The target was a RimJ/RimL family protein N-acetyltransferase from Butyrivibrio.

Target sequence: MKYDIVGKTIGLRKMKIDDCEKIVEWRNNERVRERYVYREKFSLEAQQKYYKEQVQTKNVFQYMICELNNNDRAIGSVVFKDYKLSDRQIEYGLFIGEDDTIGKGYGKETAQLSMELGFEKFEVDRIISSIFCDNIPSLVIHIKAGMLPCMILHDVECTDGERKDMIILEAKRKNT

Starting minibinder: MSDEIQEILEELLKHFVERLEERPPRNSPFSEYSEPDRATMKDILLKMSAHFSAEEMREFLEALRR

Modelled complex:
């Protein structure tokens, strides 16, 4: 298994077309789905089209989170997107897809590796993440990874009509 | 809520609010800090205390201080 970055318990590798089935399963899981503004259910065909049009074209940089000590099992995903040249900025997010891996510290380690990978790979001075204000575990994980609050977005409308507050966290390049 | 947890929450709120107050508002000077922003941050921290132990909350504060 070739990893783009390796930690103590997980590694991040580039998404492949065959990962689309797991991505669909995870994104349609309610625990995961409720964390996104885009609330529509995914079909495999739609995810494969997205992979071909966005991931293969390097408009989006998507990685699989894999357990190093469990046959490199993919358990979630990391996405970098929305590169803004004028701001030297990129957006990032993660989700843990496999329910049986919640609480193992994988989210914390993934956030740490993602900051390292993101600054190594992209010509950016900051990485941002938009997180629902009620997603406390994710806020804790990302603050511990070195991100800090920079903006609150009130009353963001999700595609199912729910309205929620979001907070934008930012990490800055240390050697800038 | 214990006095220890309340003290940790107040310190965390201070750090987070100071971070927001230092950002330029999109269409206004720094002196126009939004009260809804402070209220939202306080609500986040209160919800954190309901889900995590005092030791975990101290770890968060220590991470912010580094």
């Amino acid at each position: 298994m070739k990893y783009d970055i390796v930690g103590k318990t997980i590694g991040l590798r580039k998404m492949k077309i065959d990962d689309c089935e797991k991505i669909v399963e995870w994104r349609n899981n309610e625990r995961v789905r409720e964390r996104y503004v885009y609330r529509e259910k995914f079909s495999l065909e739609a995810q494969q089209k997205y992979y071909k049009e966005q991931v293969q074209t390097k408009n989006v940089f998507q990685y699989m989170i894999c357990e190093l000590n469990n046959n490199d099992r993919a358990i979630g995903s990391v996405v970098f997107k929305d590169y803004k040249l004028s701001d030297r900025q990129i957006e990032y997010g993660l989700f843990i897809g496999e329910d049986d891996t919640i609480g193992k510290g994988y989210g914390k380690e993934t956030a740490q590796l993602s900051m390292e990978l993101g600054f190594e790979k992209f010509e950016v001075d900051r990485i941002i993440s938009s997180i629902f204000c009620d997603n406390i575990p994710s806020l804790v994980i990302h603050i511990k990874a070195g991100m800090l609050p920079c903006m609150i977005l009130h009353d963001v409308e999700c595609t199912d009509g729910e309205r929620k507050d979001m907070i934008i966290l930012e990490a800055k390049r240390k050697n800038t | 809520m214990s006095d220890e947890i309340q003290e940790i929450l107040e310190e965390l709120l201070k750090h987070f609010v100071e971070r927001l107050e230092e950002r330029p508002p999109r269409n206004s000077p720094f002196s126009e800090y939004s009260e809804p922003d402070r209220a939202t941050m306080k609500d986040i921290l209160l919800k954190m205390s309901a889900h995590f132990s005092a030791e975990e909350m101290r770890e968060f504060l220590e991470a912010l201080r580094r």

All the structures and shifts in binding described here came from prediction, and none was measured.

The first variant, p.Pro36Leu in the binder's second helix, ranked about level with the starting design. Proline had only grazed target His154, whereas leucine rested against it. Elsewhere, binder Glu56 gained a salt bridge to target Lys144, and binder Ile44 lost contact with target Leu139. The starting design remained the running best.

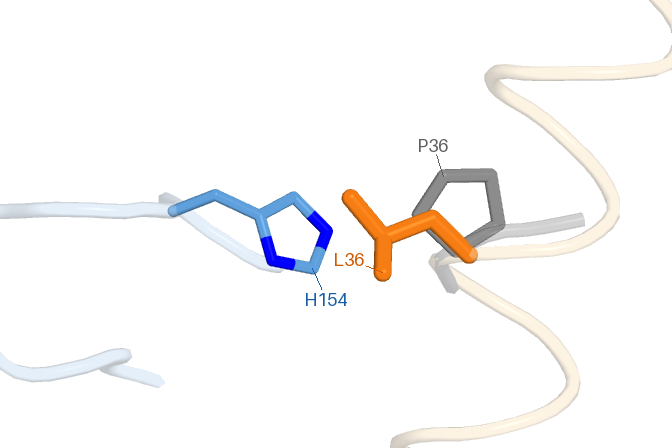
The change p.Pro36Leu beside target His154, with the old side chain in gray, the new one in orange and the target in blue. The close-ups each come from a single predicted structure, whose polar contacts are dashed; a bond that most other predictions lack is treated as absent in the text.

With p.Ala63Phe, in the third helix, predicted binding was essentially unchanged. Alanine had no lasting contact with the target, and even the much larger ring only brushed target Gly146, probably burying too little surface to matter. The change was not kept.

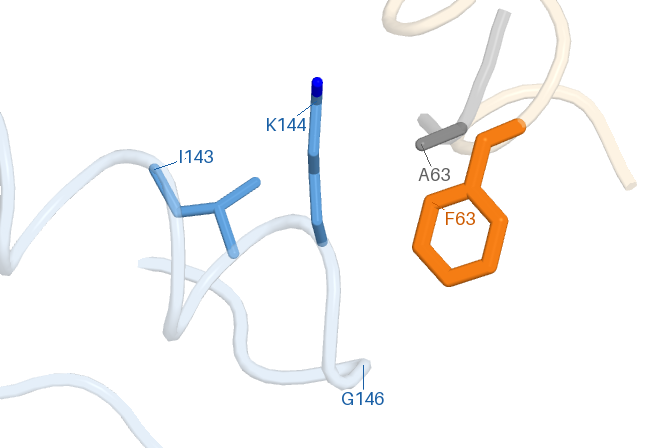
The change p.Ala63Phe with target Ile143, Lys144 and Gly146.

In the first helix, p.Arg19Gln ranked lower than the running best. Arginine had lain against target Leu148 and Pro149, hydrogen-bonded to the Pro149 backbone and formed a salt bridge with Glu170. The variant could not be placed reliably on the target, but a shorter, neutral glutamine cannot form that salt bridge, which may explain the drop.

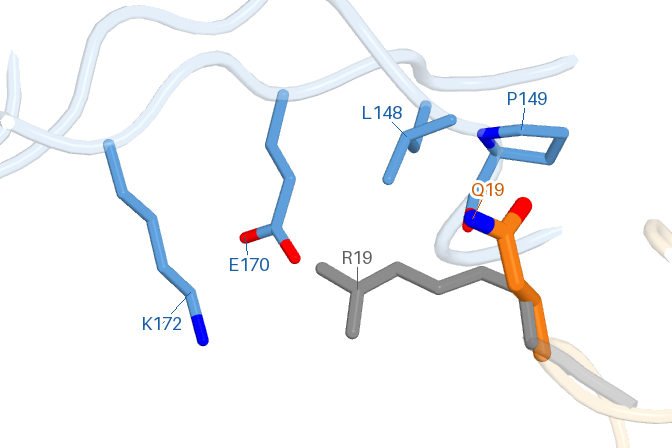
The p.Arg19Gln variant laid onto the earlier design's pose, with target Leu148, Pro149, Glu170 and Lys172.

The second-helix change p.Thr40Val made no real difference to the ranking and was left behind. Valine, similar in shape to threonine, sat against the same target residues, Cys133 and Ile152, suggesting that the hydroxyl was dispensable. The salt bridge from binder Glu56 to target Lys144 appeared again, still without evident benefit.

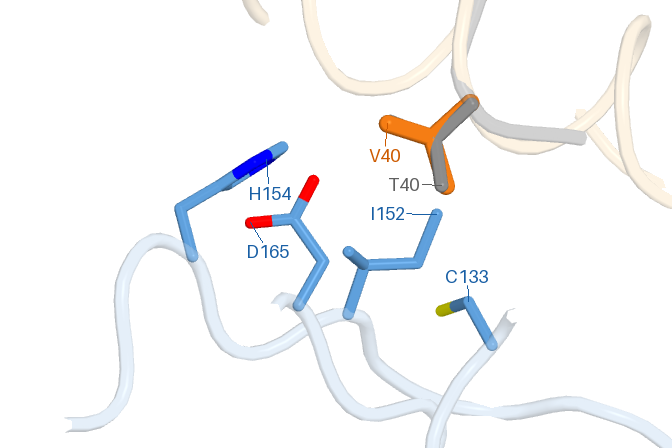
The change p.Thr40Val among target Cys133, Ile152, His154 and Asp165.

Predicted binding was far stronger with p.Pro36Arg, which became the running best. Where proline had hardly reached the target loop, arginine lay against His154, hydrogen-bonded to it and formed a salt bridge with Asp155. Binder Tyr33 also met target His154, and binder Arg19 was no longer close to the like charge of target Lys172. Since leucine had contacted His154 to no advantage, arginine's polar interactions were the likely source of the gain.

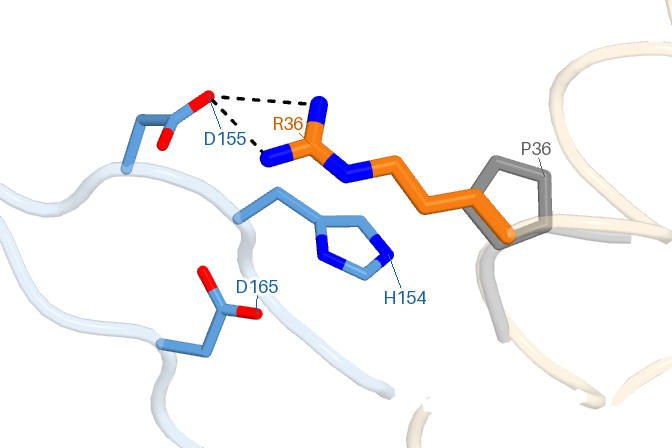
The change p.Pro36Arg with target His154, Asp155 and Asp165.

On that background, p.Met48Arg in the second helix ranked far lower. Methionine had nestled against Val140 and Ile143 on a target helix, and no dependable binding arrangement emerged for the variant. Pressing a charge onto that hydrophobic patch was probably costly, and Met48 stayed.

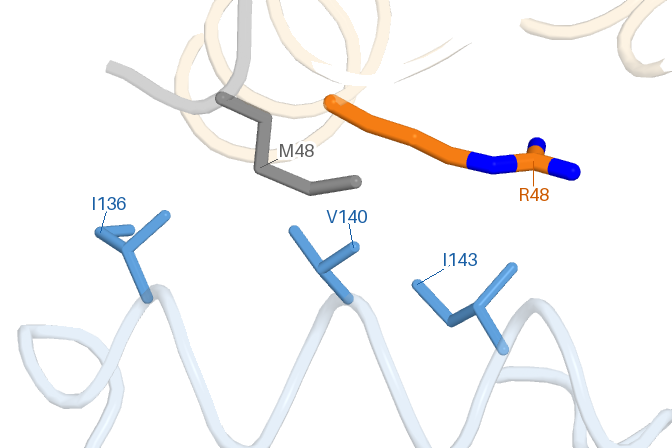
The change p.Met48Arg near target Ile136, Val140 and Ile143.

Back at binder position 36, p.Arg36Tyr weakened predicted binding. Tyrosine touched target His154 and Asp165 and hydrogen-bonded to the latter, while binder Phe52 picked up target Ile143. These additions apparently did not make up for losing the hydrogen bond to His154 and the salt bridge to Asp155.

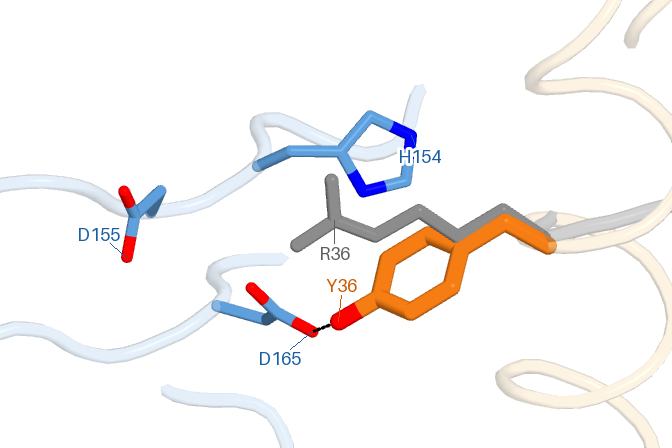
The change p.Arg36Tyr beside target His154, Asp155 and Asp165.

The variant p.Arg36Lys ranked below the running best. Lysine preserved the contact with target His154 and the salt bridge to Asp155 but lost the hydrogen bond, and binder Arg23 came near the like-charged target Lys172. Positive charge alone therefore seemed insufficient, perhaps because arginine's broad guanidinium group can engage two partners more easily.

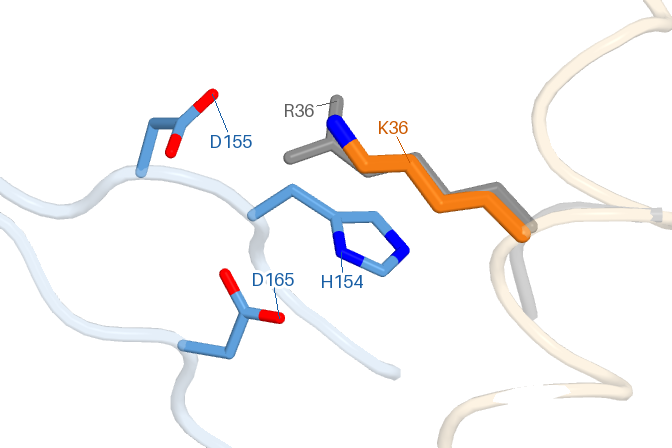
Target His154, Asp155 and Asp165 around the change p.Arg36Lys.

With p.Arg36His, predicted binding was weaker. Histidine still leaned on target His154 but, being short and mostly uncharged, made neither of arginine's polar interactions. Binder Phe52 gained contact with target Ile143, while binder Arg19 came away from target Leu148.

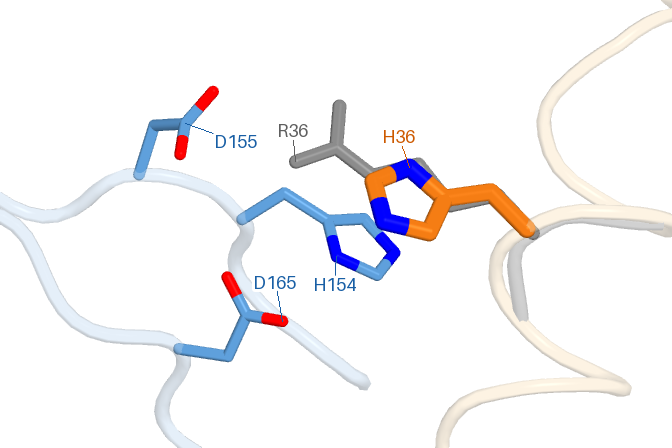
The change p.Arg36His with target His154, Asp155 and Asp165.

In the first helix, p.Arg19Lys lowered the ranking. Although it kept the charge, lysine lost the contact with target Leu148, the hydrogen bond to the Pro149 backbone and the salt bridge to Glu170, and it sat near the positive target Lys172. Arginine's reach and hydrogen-bonding geometry seemed to matter here too.

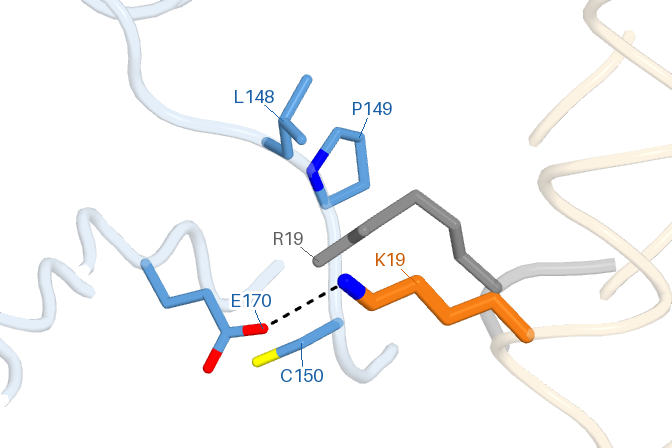
The change p.Arg19Lys beside target Leu148, Pro149, Cys150 and Glu170.

The pair p.Leu20Arg and p.Phe52Pro ranked far below the running best. Leu20, in the binder's first helix, had covered target Cys150, Met151 and Ile152, and Phe52, in a binder loop, had rested on target Val140 and Lys144. The variant's position on the target was too uncertain to interpret. Both changes removed a large hydrophobic side chain, so either or both could have been responsible.

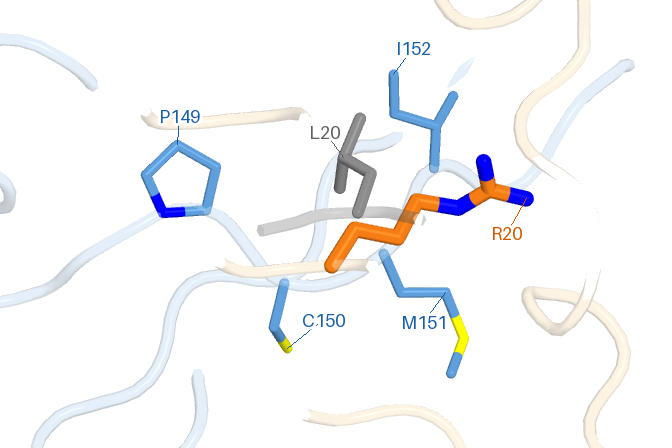
The change p.Leu20Arg with target Pro149, Cys150, Met151 and Ile152.

Predicted binding weakened with p.Asp37Pro in the second helix. Aspartate had hydrogen-bonded to target His154, whereas proline only skimmed Ile152 and His154. The missing bond was a plausible cause, and proline may also have strained the helix.

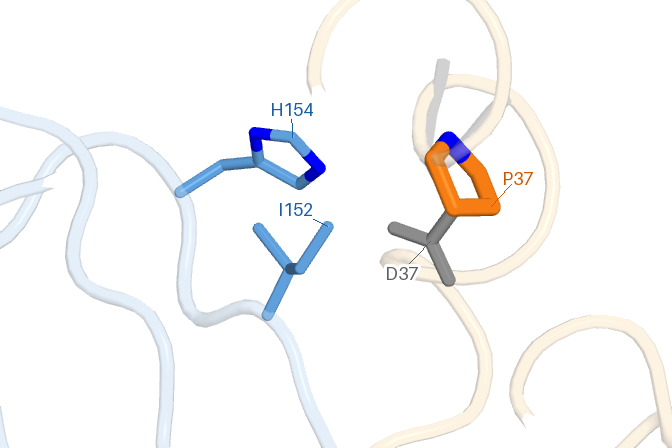
The change p.Asp37Pro near target Ile152 and His154.

Further along that helix, p.Lys47Ile ranked far lower. Both side chains lay against target Ile136, so the contacts did not explain the result.

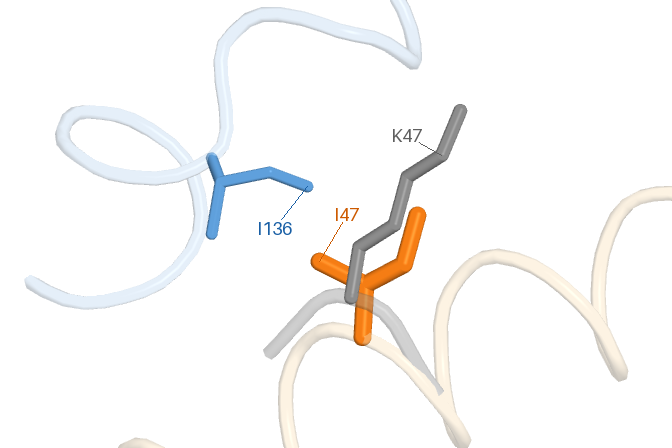
The change p.Lys47Ile beside target Ile136.

The change p.Arg36Ala left predicted binding far weaker, and the variant had no trustworthy placement on the target. A methyl group cannot reproduce arginine's bonds to target His154 and Asp155. Tyrosine, lysine and histidine had at least stayed against His154, which may be why they cost less.

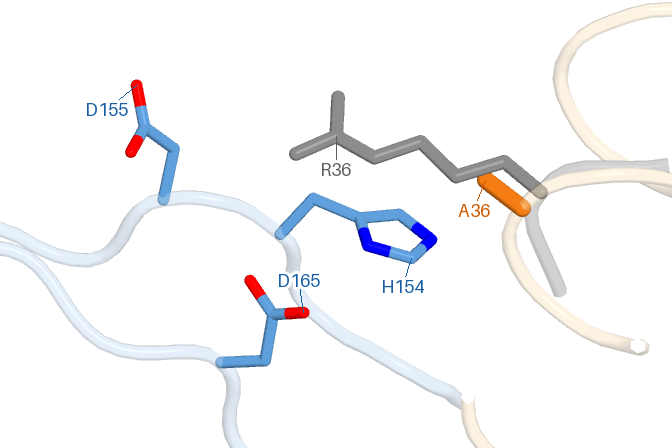
The change p.Arg36Ala with target His154, Asp155 and Asp165.

The variant p.Met41Ala, also in the second helix, ranked higher and became the running best, with Arg36 retained. Methionine had pressed against target Pro149, while alanine only grazed Ile152. However, binder Phe16 now reached target Ile167 and binder Phe52 reached target Ile143, although binder Arg19 was again near target Lys172. Removing bulk may have let the surrounding hydrophobic residues settle closer.

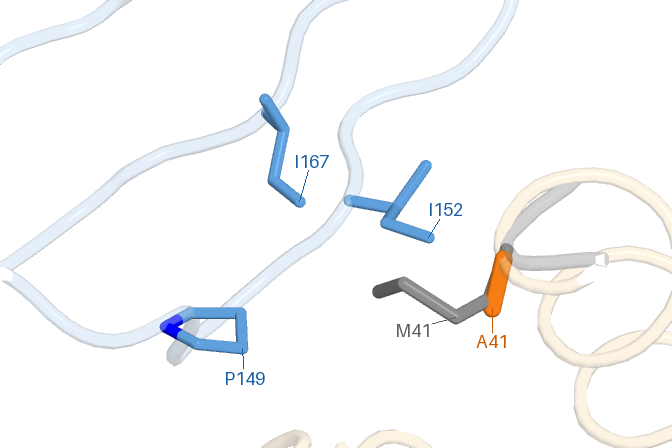
The change p.Met41Ala among target Pro149, Ile152 and Ile167.

Together, p.Arg23His in a loop and p.Tyr33Gln in the second helix strengthened predicted binding, and both were carried forward. In the previous running best, neither old residue had held a steady target contact. His23 lightly touched target Cys150 and Met151, and Gln33 hydrogen-bonded to the backbone of target Ile152. Binder Arg19 no longer sat near target Lys172, though binder Leu20 lost contact with target Pro149 and binder Arg36 lost a salt bridge to target Asp165. The new hydrogen bond and reduced repulsion could account for the gain, but neither change was tested alone.

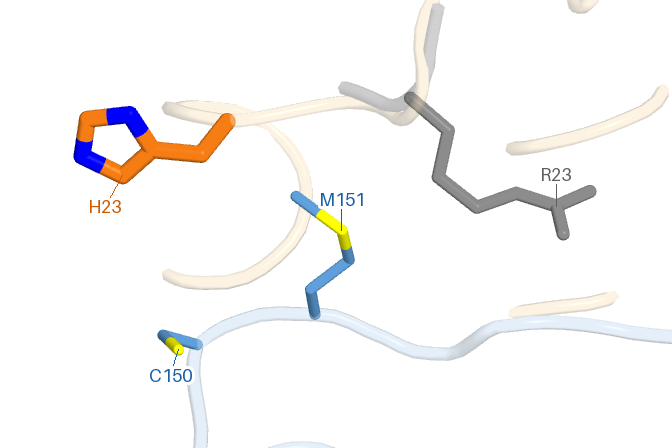
The change p.Arg23His with target Cys150 and Met151, the old binder laid onto the new pose.

Combining p.Arg19Ser with p.Gln33Leu sent the ranking far lower. Serine just brushed target Pro149, giving up arginine's contact with Leu148, its backbone hydrogen bond and its salt bridge to Glu170. Leucine lost the bond to target Ile152 and found no lasting partner. Binder Arg36 regained a hydrogen bond to target His154 and a salt bridge to Asp165, evidently without compensating. The earlier results at position 19 made serine a suspect, but the two effects could not be separated.

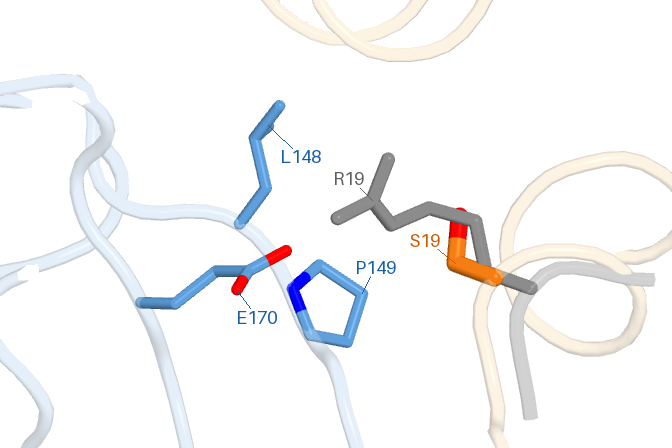
The change p.Arg19Ser beside target Leu148, Pro149 and Glu170.

The best design overall carried p.Arg23His, p.Tyr33Gln, p.Pro36Arg and p.Met41Ala. It ranked far higher than the starting design, and its interface was predicted with confidence.

Final sequence: MSDEIQEILEELLKHFVERLEEHPPRNSPFSEQSERDRATAKDILLKMSAHFSAEEMREFLEALRR

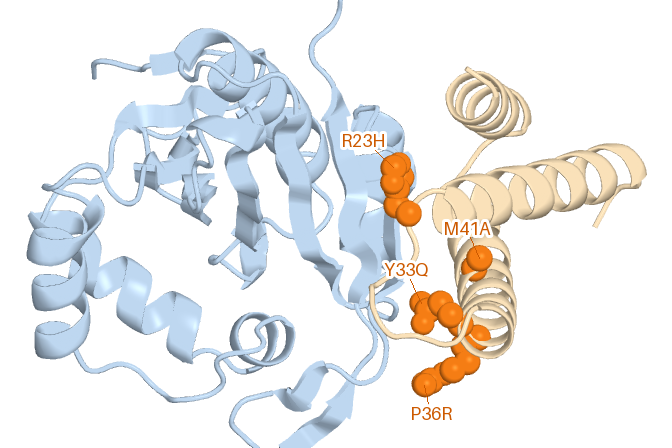
The final complex, with the target in pale blue, the binder in pale orange and the side chains that differ from the start as orange spheres.

For this target, the predictions favored two binder arginines: Arg19, engaging target Glu170 and the Pro149 backbone, and Arg36, against target His154 and Asp155. Every alternative tried at either position ranked lower, even lysine. Hydrogen-bonding side chains supported them, with binder Asp37 reaching target His154 and binder Gln33, introduced alongside His23, reaching the backbone of target Ile152.

The favored interface also had a broad hydrophobic face. Binder Phe16, Leu20, Phe60 and Leu64 covered the target strand from Leu148 to Ile152, while binder Ile44, Met48 and Phe52 met the target helix bearing Leu139, Val140 and Ile143. Within the binder, small alanine was preferred to methionine at 41 and lysine to isoleucine at 47, whereas valine at 40 and phenylalanine at 63 were tolerated without gain. The predictions argued against replacing either arginine, putting arginine at 48 or proline at 37, or giving up Leu20 and Phe52 together.